Biochemist: This site mixes oily and aromatic side chains with lysines and arginines, so a binder must cover greasy surface amid positive charge. The target is the RQC P-site tRNA stabilizing factor from Bacillota, and the binder is a nanobody, numbered sequentially along its chain.

Target: MRLDKYLKVSRLIKRRTVARQACDGGRIVVNGKLAKASTKVSIDDIIEINFGNKSVKVQVLKIKDTSKKDEAEELFKYL

Starting nanobody: EVQLVESGGGLVQPGGSLRLSCAASGFTFSSSIMSWVRQAPGKGLEWVSYIVPGTGNANYADSVKGRFTISRDNSKNTLYLQMNSLRAEDTASYYCARIDLGELLFSVWGQGTLVTVSS

Co-folded model of the target and the binder:
Amino acid sequence: MRLDKYLKVSRLIKRRTVARQACDGGRIVVNGKLAKASTKVSIDDIIEINFGNKSVKVQVLKIKDTSKKDEAEELFKYL
Amino acid sequence: EVQLVESGGGLVQPGGSLRLSCAASGFTFSSSIMSWVRQAPGKGLEWVSYIVPGTGNANYADSVKGRFTISRDNSKNTLYLQMNSLRAEDTASYYCARIDLGELLFSVWGQGTLVTVSS
């Protein structure tokens, strides 16, 4: 699954266009490497989302195309 | 109709303690990253702390680390900031904010609560 889609379906970033812009703006790191919107997400990946001089890390638990909020919360865990 | 309402500010002596509260409504509090920011008189905004949902892991600015503790109670939709060993430089309006990871700025703000640390 593309990173921009994963960020949207997990509800980490609500809109796919905003998720793509965050990737293109160099705000997203996957497993220690700067990621692109097209980066493929794998289970156990560590995604770091930068906002200003701060960041949030999550670990990928599941990869599923869902619109359900309760399922989206199960896709990852905050570190 | 997202609302954040801060309370618990006041006048306190150096070395004292205060506990700030932020009542949240109009969004899913339990799945949101919540933050405290402050603005000293005549100064810009300073990030203080944030807390992630789930694990509840917290992060602090160096200026408050070891003195301030952020916490949340999802059953009450309430965010807290325990402030210990207060100093004159902690004098500020304190704002509760929700972090939106898609945005460059905090997306929702309360009206603030004033903390004055003075002898």
């Amino acid at each position: 699954m593309r990173l921009d889609k994963y960020l949207k379906v997990s509800r980490l970033i609500k809109r796919r266009t905003v998720a793509r812009q965050a990737c293109d703006g160099g705000r997203i790191v996957v497993n220690g490497k700067l990621a692109k919107a097209s980066t493929k997400v794998s289970i156990d990946d560590i995604i770091e989302i930068n906002f200003g001089n701060k960041s949030v890390k999550v670990q990928v638990l599941k990869i599923k195309d869902t619109s359900k909020k309760d399922e989206a919360e199960e896709l990852f865990k905050y570190l | 109709e997202v609302q954040l309402v801060e309370s618990g500010g006041g006048l306190v002596q150096p070395g004292g303690s205060l506990r700030l509260s932020c009542a949240a409504s109009g969004f899913t509090f339990s799945s949101s990253i919540m933050s405290w920011v402050r603005q000293a008189p005549g100064k810009g905004l300073e990030w203080v702390s944030y807390i992630v949902p789930g694990t509840g892991n917290a992060n602090y600015a160096d200026s408050v680390k070891g003195r301030f503790t952020i916490s949340r109670d999802n059953s009450k939709n309430t965010l807290y900031l325990q402030m210990n060993s207060l100093r004159a430089e902690d004098t500020a309006s304190y704002y509760c904010a929700r972090i939106d990871l898609g945005e460059l700025l905090f997306s929702v703000w309360g009206q603030g609560t004033l903390v004055t640390v003075s002898s």

Structural biologist: Every structure and binding outcome here is computed, and none is measured.

Biochemist: The binder's Tyr50, in CDR2, lies against target Phe51, Lys54 and Val56 and hydrogen-bonds to the backbone of target Ser55. Is Y50D predicted to be harmful or helpful?

Structural biologist: Very harmful, apparently. No reliable bound arrangement emerges. A short, charged aspartate probably cannot replace a ring on that largely nonpolar surface.

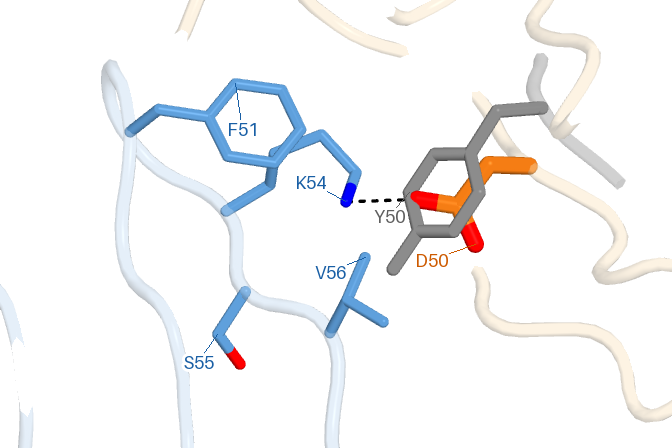
Y50D beside target Phe51, Lys54, Ser55 and Val56, with the old side chain gray, the new one orange and target residues blue. Each close-up shows one of several predicted models, with close polar atoms joined by dashes; the description keeps to bonds found in a majority of the models.

Biochemist: Y50F removes only that tyrosine's hydroxyl. Would it be worth keeping?

Structural biologist: Yes, predicted binding improves, and this becomes the working design. The hydrogen bond goes while the ring keeps all three packing partners, so the ring seems to matter most.

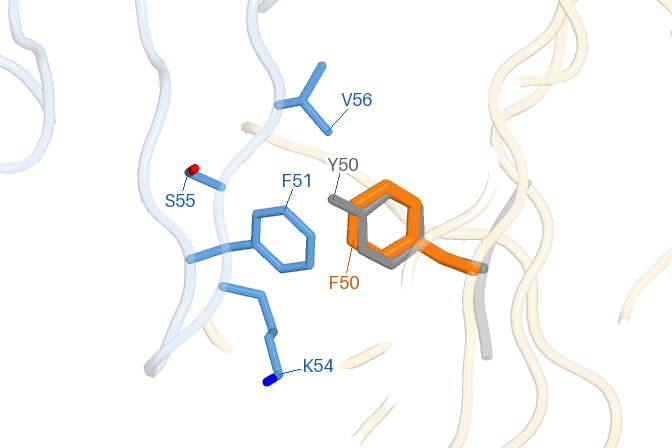
Y50F with target Phe51, Lys54, Ser55 and Val56.

Biochemist: How is modelled binding affected by F50L, which puts leucine in that ring's place?

Structural biologist: Negatively. Leucine only grazes target Phe51, although binder Asn57 picks up target Leu79. Being hydrophobic seems insufficient without the ring's reach.

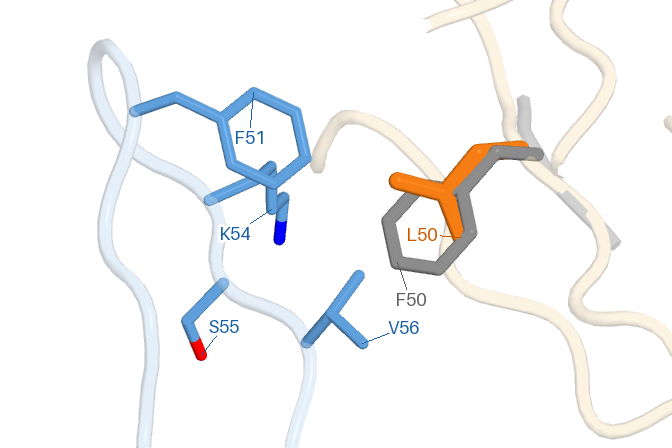
F50L with target Phe51, Lys54, Ser55 and Val56.

Biochemist: In CDR3, binder Leu101 nestles against target Ile49, Phe51 and Val56, its backbone hydrogen-bonded to target Arg27. Is L101E better, worse or a tie?

Structural biologist: Much worse in the prediction, with no convincing complex. Burying a carboxylate among those oily residues is probably too costly.

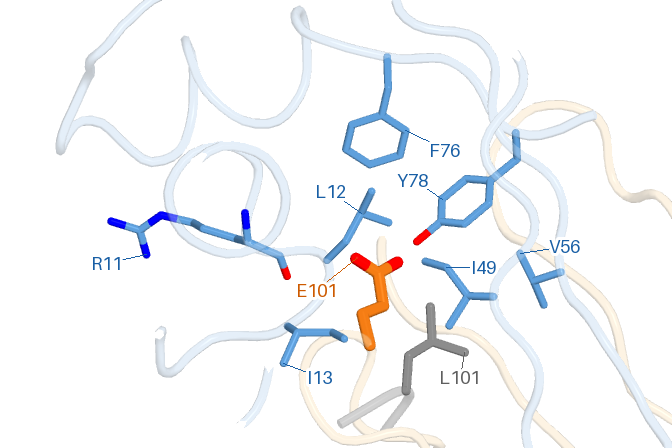
L101E laid onto the earlier pose, near target Leu12, Ile13, Ile49 and Val56.

Biochemist: Binder Phe106, also in CDR3, has no steady target contact. Weaker or stronger with F106D?

Structural biologist: Stronger, as modelled, so it joins the working design. Aspartate makes no steady contact either. Elsewhere, binder Asn57 gains target Leu79 and binder Leu104 leaves target Arg27. Negative charge may suit this basic site, but the contacts don't explain the gain.

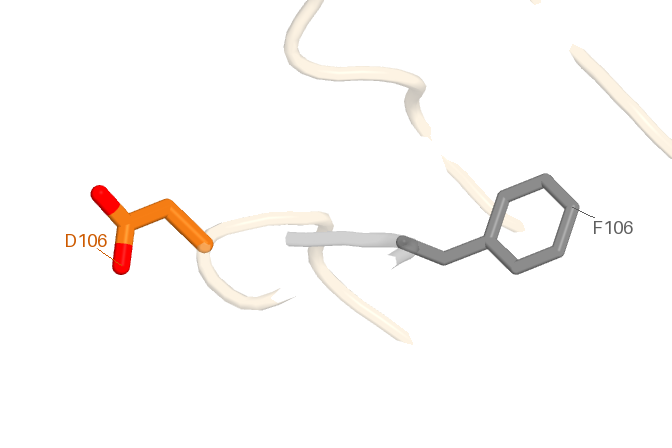
F106D, with the old binder laid onto the new pose and no target residue close enough to draw.

Biochemist: Binder Thr55 brushes target Tyr78 and Leu79, Asn57 rests on Leu79, and Leu101 now packs against target Ile49 and Phe51. What does T55L+N57S+L101R do to affinity?

Structural biologist: Predicted affinity falls sharply, and no dependable pose remains. Arginine in an oily spot on a basic target is suspect, but this round cannot separate the replacements.

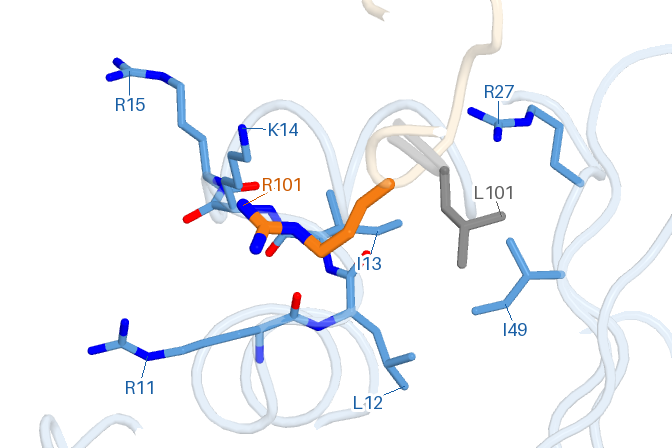
L101R laid onto the earlier pose, near target Leu12, Lys14, Arg15, Arg27 and Ile49.

Biochemist: Binder Val52 and Pro53 both lean on target Tyr78, and Leu101 holds its oily patch. Is V52T+P53Y+L101I harmful or helpful?

Structural biologist: Very harmful, by the prediction. The binder finds no clear placement. Added polarity, added bulk or altered branching could each be responsible.

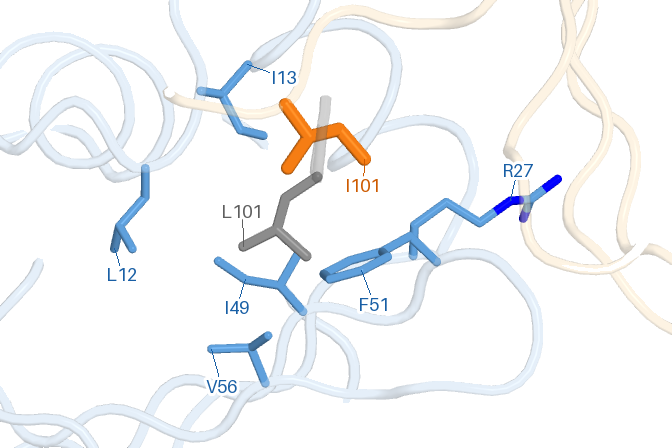
L101I with target Leu12, Ile13, Arg27, Ile49, Phe51 and Val56.

Biochemist: Would T55S be worth adopting, where the binder's threonine only skims target Tyr78 and Leu79?

Structural biologist: Not especially; computed binding barely changes, and threonine stays. Serine skims the same pair, suggesting the methyl group contributes little.

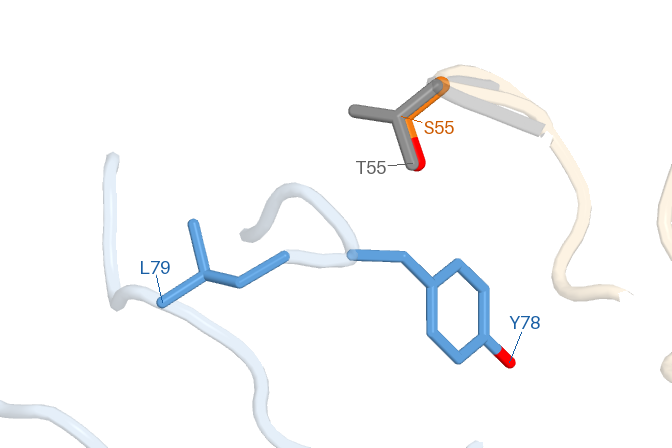
T55S with target Tyr78 and Leu79.

Biochemist: How is binding affected by P53Y alone, replacing the proline against target Tyr78?

Structural biologist: Very negatively in the model, which yields no trustworthy complex. Tyrosine may crowd the contact, or the loop may need proline's rigidity. This replacement could by itself account for the earlier triple's loss.

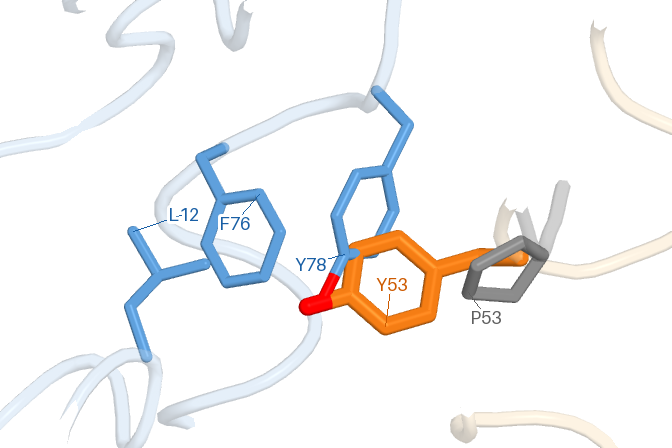
P53Y laid onto the earlier pose, near target Leu12, Phe76 and Tyr78.

Biochemist: Binder Phe50 covers target Phe51, Lys54 and Val56, the backbone of binder Gly102 hydrogen-bonds to target Arg27, and binder Glu103 grazes target Val18. Better, worse or tie for F50Y+G102M+E103I?

Structural biologist: Far worse, as predicted, with no settled pose. Tyrosine was accommodated at the start, so I suspect the CDR3 pair, which costs a flexible glycine and a negative charge. Neither is tested alone.

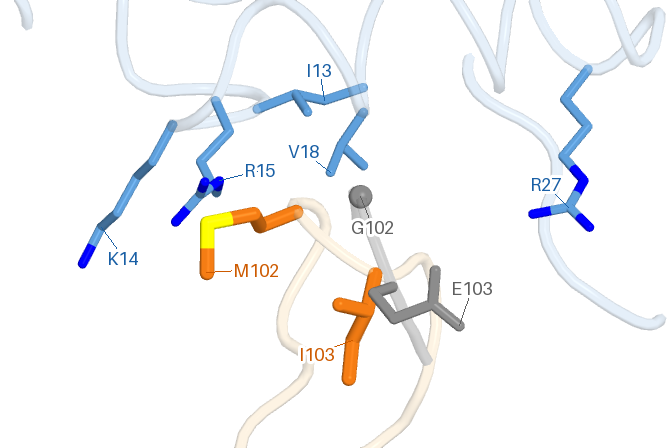
G102M+E103I with target Ile13, Lys14, Arg15, Val18 and Arg27.

Biochemist: Binder Ser31, in CDR1, sits at the fringe of target Lys69 and Glu73. Weaker or stronger with S31N?

Structural biologist: Neither, computationally, so serine stays. Asparagine adds a hydrogen bond to Glu73, which perhaps just replaces bonds to water.

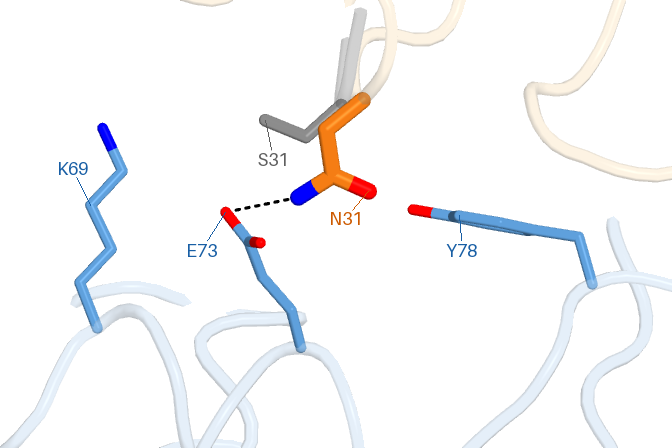
S31N with target Lys69, Glu73 and Tyr78.

Biochemist: Binder Ile33, in the same loop, presses on target Val56 and Tyr78. Evaluate the effect of I33K on affinity.

Structural biologist: Expected affinity drops steeply, and no credible complex forms. Lysine likely brings an uncompensated charge into a nonpolar contact.

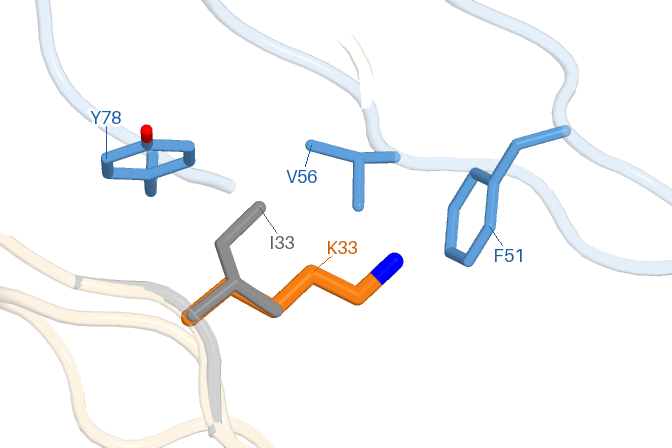
I33K laid onto the earlier pose, near target Phe51, Val56 and Tyr78.

Biochemist: Back to binder Leu101, against target Ile49 and Phe51. Is L101M harmful or helpful?

Structural biologist: Harmful, the prediction says. Methionine keeps those partners and the backbone bond to target Arg27, and also reaches target Leu12 and Val56. But binder Phe50 loses target Phe51, and binder Asn57 loses target Leu79. The longer chain may nudge CDR2 out of place.

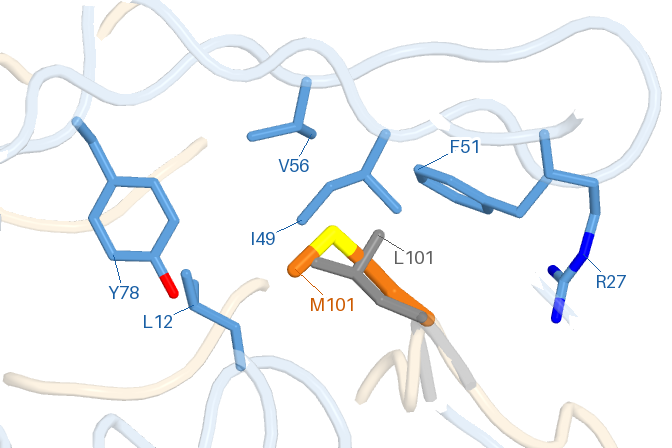
L101M with target Leu12, Arg27, Ile49, Phe51, Val56 and Tyr78.

Biochemist: Binder Phe50 still spans target Phe51, Lys54 and Val56. With Asp106 present, would F50L be worth keeping?

Structural biologist: No, predicted binding declines again. Leucine packs against Phe51 alone, and binder Asn57 slips off target Leu79. The broader ring again seems the better fit.

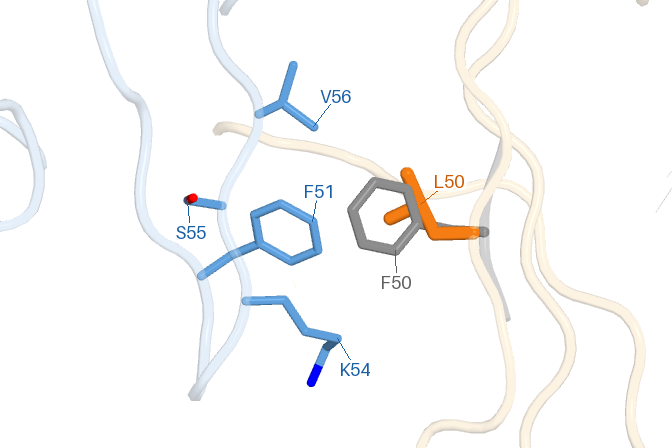
F50L with target Phe51, Lys54, Ser55 and Val56.

Biochemist: Binder Thr55 and Asn57 lie by target Leu79, and Leu101 by target Ile49 and Phe51. How is binding affected by T55W+N57Y+L101W?

Structural biologist: Very negatively in the calculation, leaving no well-defined pose. Three large rings may overfill the interface, though none can be blamed individually.

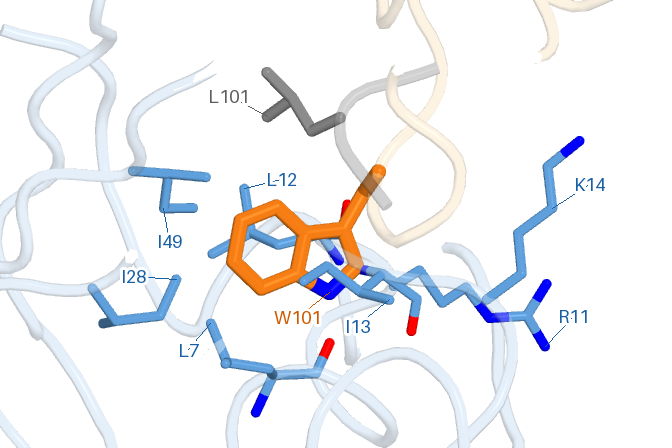
L101W laid onto the earlier pose, near target Leu7, Leu12, Ile13, Ile28 and Ile49.

Biochemist: Binder Ile33 touches target Val56 and Tyr78, Phe50 covers its usual trio, and Ile99 in CDR3 meets target Phe51. Better, worse or tie for I33L+F50Y+I99V?

Structural biologist: Better, as modelled, and all three are kept. Leu33 retains both partners, Tyr50 keeps the packing and regains the bond to target Ser55's backbone, and Val99 makes no steady contact. Binder Thr28 switches its hydrogen bond from target Lys69 to Glu73, and Asn57 leaves target Leu79. Binder Asn59 now meets target Lys54, with the like-charged binder Lys65 nearby. Since phenylalanine beat tyrosine earlier, the hydroxyl's value may depend on its neighbors, and no single replacement earns the credit.

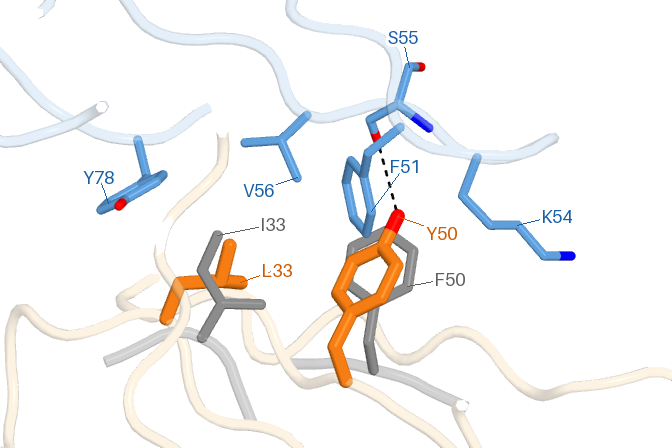
F50Y+I33L with target Phe51, Lys54, Ser55, Val56 and Tyr78.

Biochemist: Which design comes out best overall?

Structural biologist: That one, which differs from the start by I33L+I99V+F106D. It is predicted to bind far better than the start, with moderate confidence in the interface.

Final nanobody: EVQLVESGGGLVQPGGSLRLSCAASGFTFSSSLMSWVRQAPGKGLEWVSYIVPGTGNANYADSVKGRFTISRDNSKNTLYLQMNSLRAEDTASYYCARVDLGELLDSVWGQGTLVTVSS

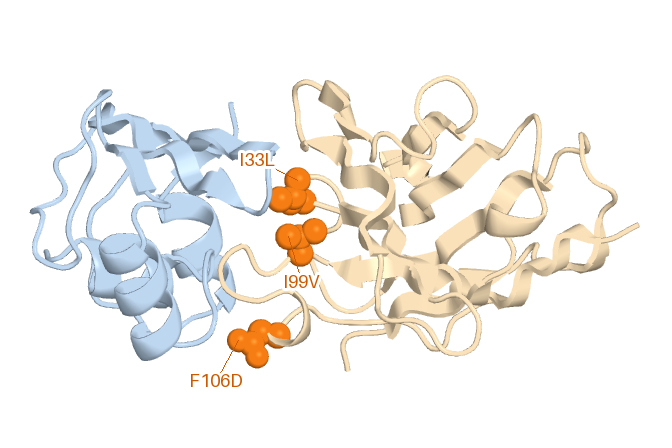
The final complex, with the target pale blue, the binder pale orange and side chains that differ from the start as orange spheres.

Biochemist: So what does this target want from a binder?

Structural biologist: The predictions favor closely fitted hydrophobic side chains over target Ile49, Phe51, Val56 and Tyr78. On the binder, that means an aromatic ring at 50, leucine at 101, leucine or isoleucine at 33, and proline at 53 beside Val52.

Polar contacts surround that core. In the final model, the backbones of binder Leu101 and Gly102 hydrogen-bond to target Arg27, binder Asp100 bonds to the backbone of target Lys14, and binder Asp106 forms a salt bridge with target Arg15. Acidic residues seem to suit that basic rim, while modest replacements at binder positions 31 and 55 make little difference.

The predictions disfavor charge at binder positions 33, 50 and 101, leucine in place of the ring at 50, tyrosine at 53, and even methionine at 101, despite its extra contacts.